The binder covers a patch of strands and loops where aromatic and methionine side chains lie among charged ones. This surface belongs to a TfoX N-terminal domain-containing protein from Microbacteriaceae.

Target sequence: MTADQAFDLVTASLSDMSIREGRMFGCRTLLSGRKMFAVLYDRRLAVRLGRGSQRMHELASSPAAEEWDPTRRHQPFRDWALVSFELHDEWPDLARVAYEALP

The starting design is a helical minibinder of 81 residues: MDEIDLEEVKAMIALGLKQVEELTGGDLTGVLMREAIKEMVKKIKEQNPDLSNEDLIEAFMEVVSPEKRPEIRKLLEEAFQ

Backbone model:
């Protein structure tokens, strides 16, 4: 399975929600209205779980996930987790949590 | 709290800068950078129609490295023209 195929499964898992797939600067994205909550980033899933959320805290102990720091300036985006492909079975649930956490 | 969510805007900026780096092979100066910044401004504003130019500049400055800030600010101001 490829990262693109895993992302396809994420999109399909949310098909009963009011979401759409888009692209932002060449990266595939999932949106609710105008709010982006999931991104396929370098074959990994960036998901907006929310700072201080239970799911974000649980991922902090995983070697296969990290706070998303795309600029590598040691100032991670505190709302976003970057989740490796090794956890692709969890991607659908993580994306649903991110969708439900949107303000 | 403010209705503009700068964390999402910063994520969009990071994606755009990553794309520019990939397209230029790491050369983030010159004509390609100017056009890329214009495209980034256009796309981000389309996604965030209530975003002010000042908030967009602030979001960029938080994402880019300090040494690049003067150049990027200049390009942003040109893109707002």
């Amino acid at each position: 399975m490829t990262a693109d195929q895993a992302f396809d499964l994420v999109t399909a898992s949310l098909s009963d929600m009011s979401i759409r797939e888009g692209r932002m600067f060449g990266c595939r994205t999932l949106l609710s209205g105008r709010k982006m909550f999931a991104v396929l980033y370098d074959r990994r899933l960036a998901v907006r779980l929310g700072r201080g959320s239970q799911r974000m805290h649980e991922l902090a102990s995983s070697p296969a996930a990290e706070e998303w720091d795309p600029t590598r300036r040691h100032q991670p985006f505190r709302d976003w987790a970057l989740v490796s492909f090794e956890l692709h079975d969890e991607w659908p649930d993580l994306a649903r949590v991110a969708y439900e956490a949107l303000p | 709290m403010d209705e503009i969510d700068l964390e999402e805007v910063k994520a969009m900026i990071a994606l755009g800068l990553k794309q520019v780096e990939e397209l230029t092979g790491g050369d983030l100066t010159g004509v390609l950078m100017r056009e890329a910044i214009k495209e980034m401004v256009k796309k981000i504003k389309e996604q965030n129609p209530d975003l002010s130019n000042e908030d967009l500049i602030e979001a960029f400055m938080e994402v880019v490295s300090p040494e690049k800030r003067p150049e990027i600010r200049k390009l942003l101001e040109e893109a707002f023209q």

Every structure and change in binding described here is computed, not measured. Each variant is made from the best design so far, called the template, and compared with it. Substituted positions belong to the binder, and the residues they touch belong to the target.

## Positions 10, 12, 43 and 62

Do K to R at position 10, M to E at 12, K to P at 43 and E to I at 62 compromise binding? The original residues touch F77, M24, F25 and R73, respectively.

Yes, predicted binding suffers, and no reliable complex emerges. A charge beside target M24 or a proline within helix 2 could be responsible.

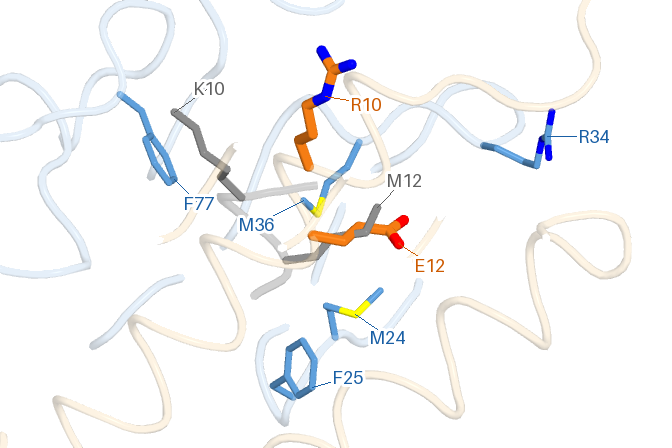
M to E at 12 and K to R at 10 near target M24 and F77, with old side chains gray, new ones orange and target residues blue. In every panel, a dashed line is a polar contact in that particular model; the discussion ignores those that don't recur across predictions.

## Position 47

Is Q to L at position 47 an improvement? This helix 2 glutamine rests against M24 and R34 and hydrogen-bonds to the R34 backbone.

Yes, a large predicted improvement, and it becomes the template. Leucine gives up the hydrogen bond but adds L31, probably suiting this greasy spot better. Binder E7 also gains contacts, including a salt bridge to target R51.

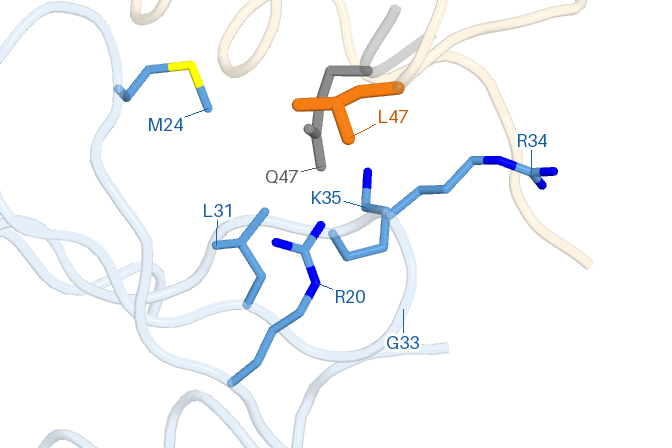
Q to L at 47 beside target M24, L31 and R34.

## Position 14

Is A to H at position 14 an upgrade? The helix 1 alanine sits against P70 and T71.

No, it is a predicted downgrade. Histidine keeps P70 and hydrogen-bonds to Y41 but leaves T71, so a small residue may fit this loop better.

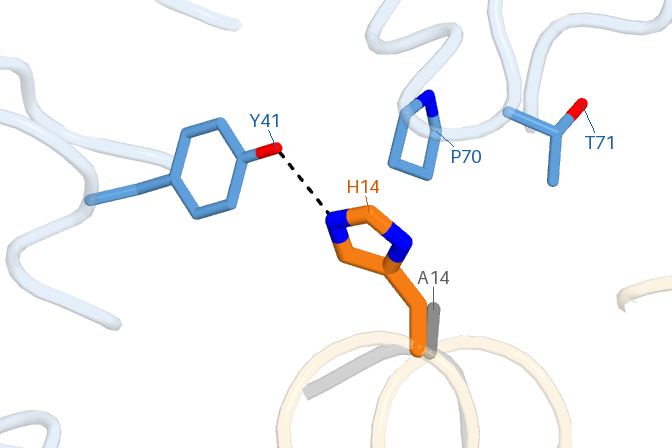
A to H at 14 beside target Y41, P70 and T71.

## Positions 7 and 10

Are E to R at position 7 and K to Y at 10 positive, negative or neutral for affinity? Both helix 1 residues touch F77, and E7 also pairs with R51 and hydrogen-bonds to the R78 and D79 backbone.

Strongly negative, by prediction. Both keep F77, but arginine loses the hydrogen bonds and, although it pairs with D79, may repel R51.

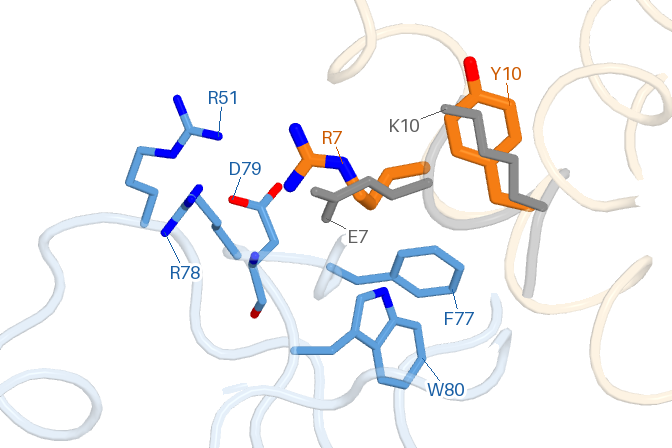
E to R at 7 and K to Y at 10 near target R51, F77 and D79.

## Positions 8, 12, 43 and 49

How does affinity respond to E to A at position 8, M to R at 12, K to V at 43 and P to E at 49? E8 grips K35 and M36, M12 touches M24, K43 meets M24 and F25, and P49 meets R34.

Predicted affinity falls sharply. The binder finds no dependable placement, so the cause stays unclear.

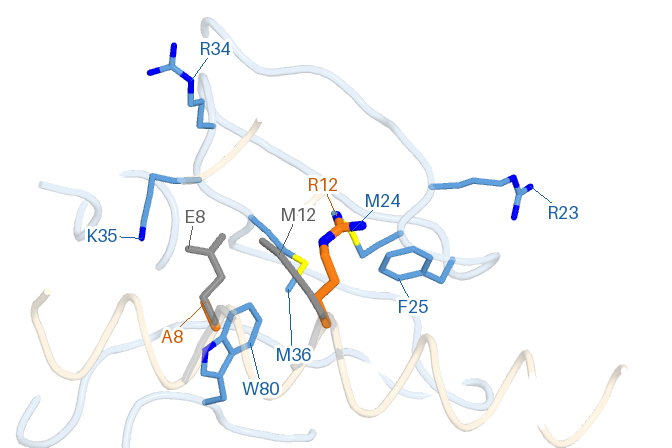
E to A at 8 and M to R at 12, overlaid on the template's pose near target M24, K35 and M36.

## Position 11

Does A to P at position 11 make the better binder? The alanine faces the rings of W68 and F77.

No, it is predicted to be worse. Proline keeps both and adds W80, but it lacks a backbone NH and may distort helix 1.

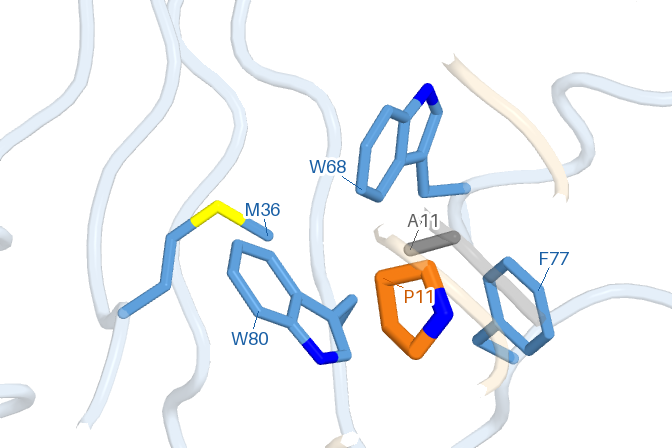
A to P at 11 beside target W68, F77 and W80.

## Position 65

Does S to A at position 65 compromise binding? This loop serine only grazes R73.

Yes, predicted binding weakens. Alanine grazes R73 too, so the contacts offer no explanation.

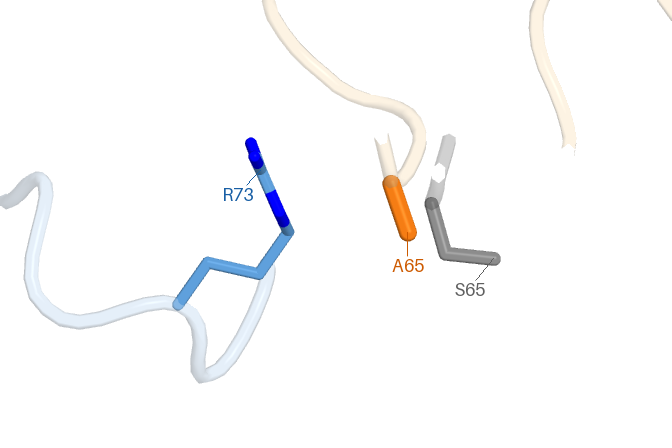
S to A at 65 near target R73.

## Positions 11, 12, 18 and 39

Do A to D at position 11, M to Q at 12, K to S at 18 and E to R at 39 improve on the template? A11 touches W68 and F77, M12 touches M24, K18 lies on Y41 and pairs with D42, and E39 skims F25.

No, the prediction is a long step backward. Aspartate bonds with R48 and W80, but burying its charge among rings is probably costly. Serine also forfeits the D42 salt bridge.

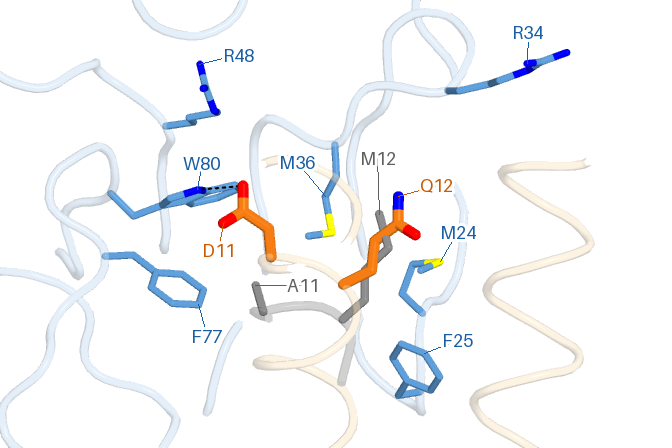
A to D at 11 and M to Q at 12 near target M24, R48 and W80.

## Positions 2, 8, 62 and 65

Are D to W at position 2, E to D at 8, E to K at 62 and S to T at 65 an upgrade? D2 and E8 form salt bridges with R34 and K35, while E62 and S65 brush R73.

No, a computed downgrade. The shorter acid at 8 switches to R48 and W80, K62 makes a backbone hydrogen bond to R73, and W2 and T65 have no lasting partner. Losing both original bridges may matter.

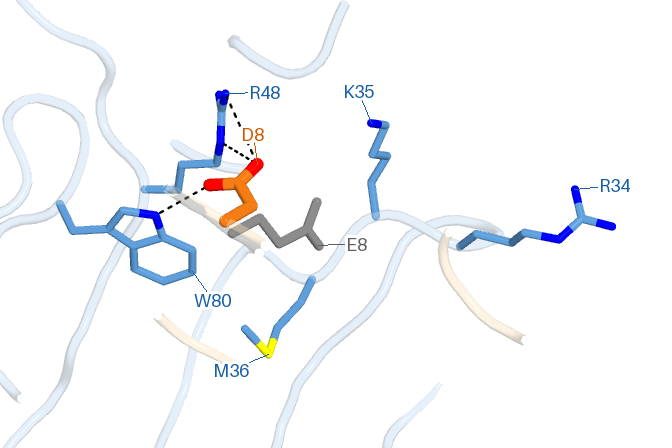
E to D at 8 among target K35, R48 and W80.

## Position 62

How does E to I at position 62 rate alone? This helix 3 glutamate hardly reaches R73 and Q75.

Strongly negative for predicted affinity. Isoleucine's backbone hydrogen-bonds to R73, which does not explain the drop, though binder E7 loses several contacts elsewhere.

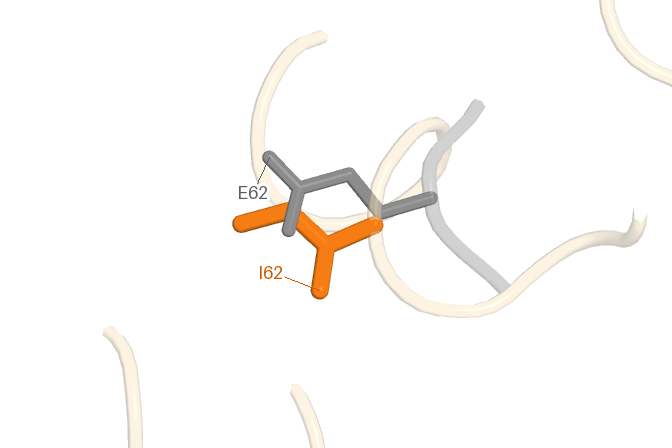
E to I at 62, with no target residue close enough to draw.

## Positions 8 and 15

What happens with E to P at position 8 and L to I at 15? On helix 1, E8 holds K35 and M36, while L15 nestles against M24, F25 and Y41.

Predicted affinity drops steeply. Isoleucine adds C27, V39 and W68, but proline merely brushes R48. Lost polar contacts or a strained helix could outweigh the extra packing.

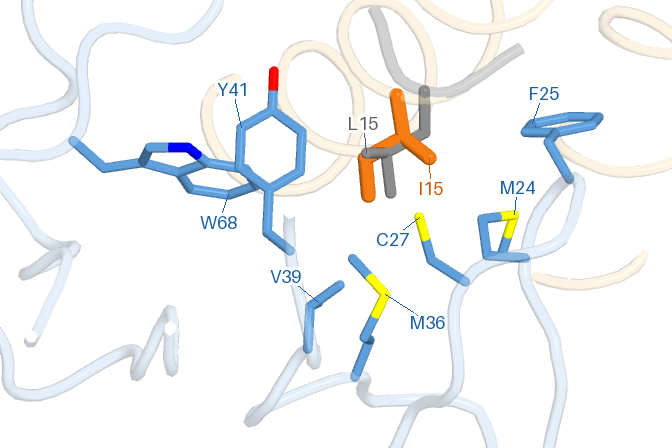
L to I at 15 among target F25, V39, Y41 and W68.

## Positions 7 and 46

Do E to A at position 7 and E to Y at 46 give the better binder? E7 engages R51 and the F77 loop, while E46 on helix 2 skims R34.

No, it is predicted to be much worse. Tyrosine's backbone bonds to R34, but alanine touches only D79 and is probably too small to replace glutamate's contacts.

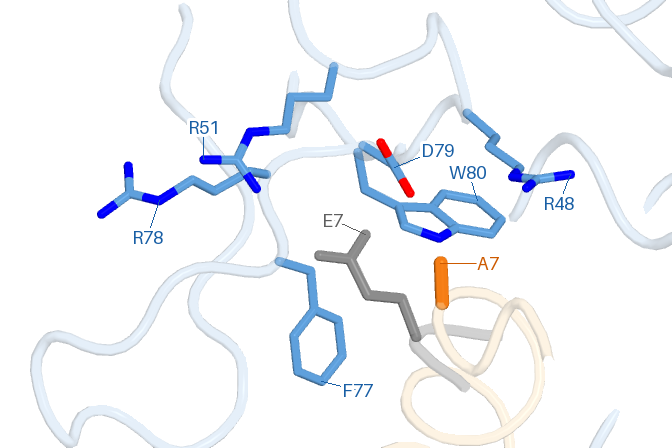
E to A at 7 near target R51, F77 and D79.

## Position 15

Does L to F at position 15, against M24, F25 and Y41, compromise binding?

Yes, severely in the prediction. The ring adds C27, V39 and W68, yet binder E7 loses target R51 and F77. The extra bulk may push helix 1 out of place.

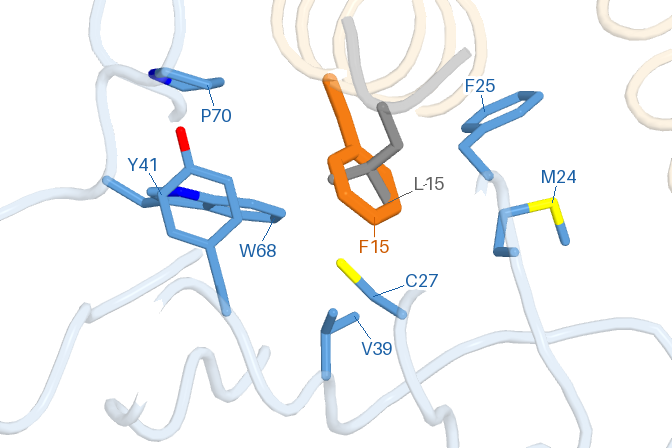
L to F at 15 among target F25, Y41 and W68.

## Positions 5 and 66

Are D to V at position 5 and P to Q at 66 an improvement? D5 on helix 1 pairs with K35 and R48 but sits near the acidic D79, and P66 on helix 4 grazes R73.

Yes, a predicted improvement, and both enter the template. Valine just brushes K35, and glutamine has no stable contact. Relief of repulsion from D79 may help, but neither substitution is tested alone.

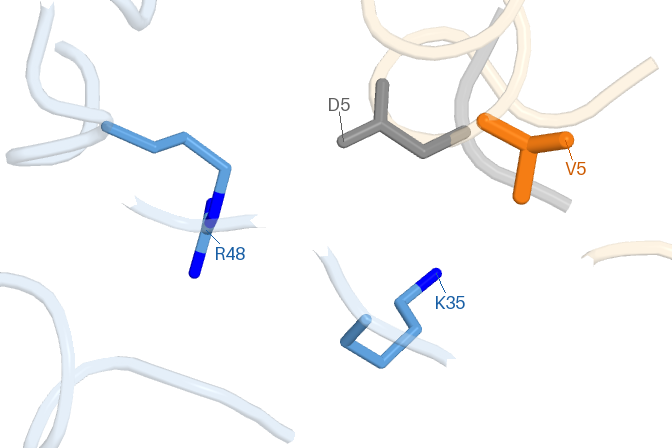
D to V at 5 near target K35 and R48.

## Positions 11, 39, 47 and 62

Are A to K at position 11, E to Q at 39, L to A at 47 and E to D at 62 an upgrade? A11 meets W68 and F77, E39 skims F25, L47 meets L31 and R34, and E62's backbone bonds to R73.

No, a major predicted downgrade, with no trustworthy structure. A charge among the rings and the loss of leucine's packing are plausible causes.

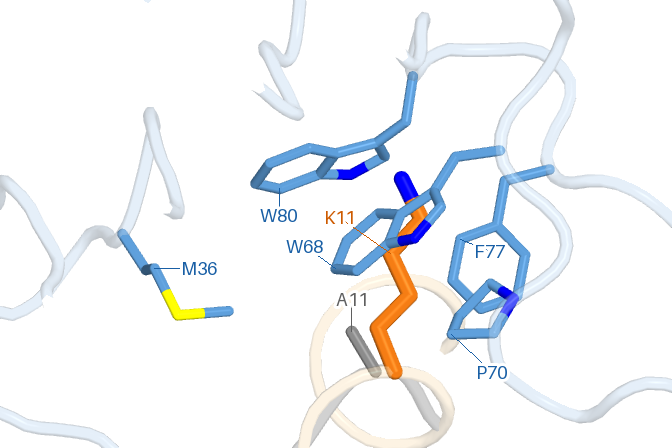
A to K at 11, overlaid on the template's pose near target W68, F77 and W80.

## Positions 15, 18, 46 and 49

How do L to E at position 15, K to E at 18, E to L at 46 and P to L at 49 rate? L15 touches M24, F25 and Y41, K18 pairs with D42, and the other two border R34.

Very negative for expected affinity, and the modelled placement is uncertain. The glutamates would probably put charge on a nonpolar patch and repel D42.

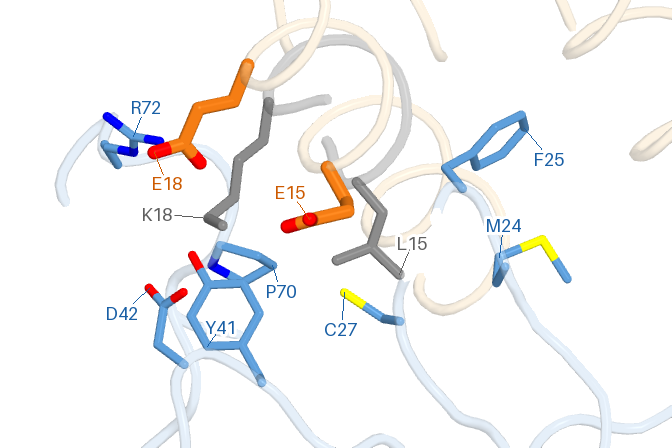
L to E at 15 and K to E at 18, overlaid on the template's pose near target F25, Y41 and D42.

## Positions 8 and 18

How does affinity change with E to H at position 8 and K to F at 18? E8 pairs with K35, and K18 lies along Y41 to reach D42.

Predicted affinity falls a long way. Histidine bonds to the M36 backbone and phenylalanine meets Y41 and R72, apparently too little to repay both lost salt bridges.

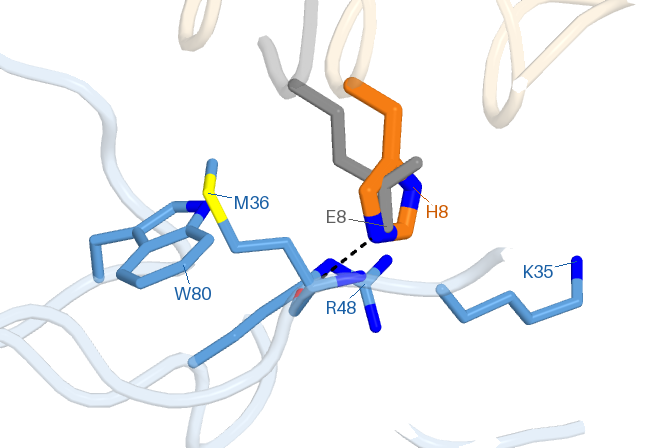
E to H at 8 near target K35 and M36.

## Positions 7, 8, 11 and 18

Do E to I at position 7, E to Q at 8, A to I at 11 and K to R at 18 make the better binder? E7, E8 and K18 pair with R51, K35 and D42, while A11 touches W68 and F77.

Yes, it is predicted to be better, and all four are kept. I7 rests on F77, Q8 hydrogen-bonds to the R34 and M36 backbone, I11 adds W80, and R18 preserves Y41 and D42. Fuller packing against the rings may offset the lost bridges, though no single substitution can take the credit.

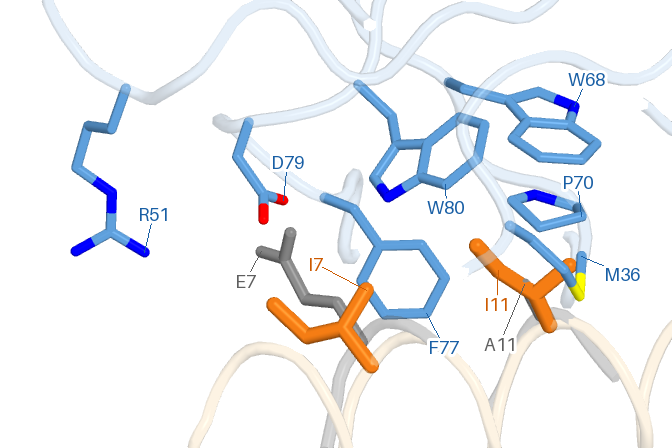
E to I at 7 and A to I at 11 near target W68, F77 and W80.

## What this target wants

That variant is the best overall and is predicted to bind far better than the start, with a confidently modelled interface. It carries V5, I7, Q8, I11, R18, L47 and Q66.

Final sequence: MDEIVLIQVKIMIALGLRQVEELTGGDLTGVLMREAIKEMVKKIKELNPDLSNEDLIEAFMEVVSQEKRPEIRKLLEEAFQ

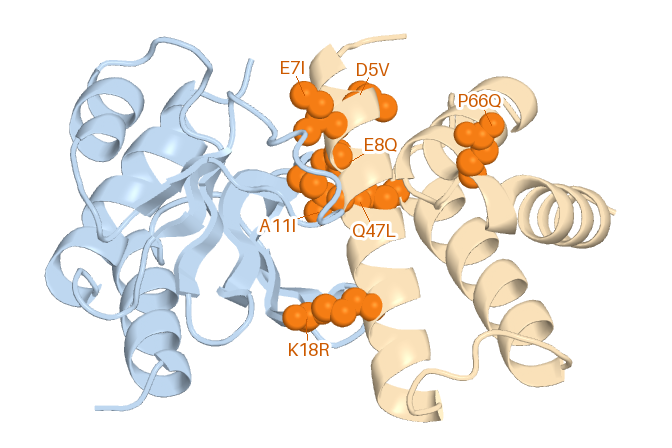
The final complex, with the target pale blue, the binder pale orange and side chains changed from the start as orange spheres.

The predictions favor a nonpolar face on binder helix 1: isoleucines at 7 and 11 against the target's aromatic cluster around F77, a small alanine at 14, and methionine at 12 and leucine at 15 against target F25. Polar contacts flank it, with glutamine at 8 bonding to the target backbone and a long positive residue at 18 reaching target D42. On helix 2, leucine at 47 against target L31 gives the only predicted gain traced to one substitution.

They disfavor proline in the contacting helices, charges at 11, 12 or 15, and arginine or alanine at 7, although most of that evidence comes from combined substitutions. Histidine at 14 and phenylalanine at 15 lower predicted binding despite adding contacts. The predictions also favor keeping binder E62 and S65, however little they seem to touch.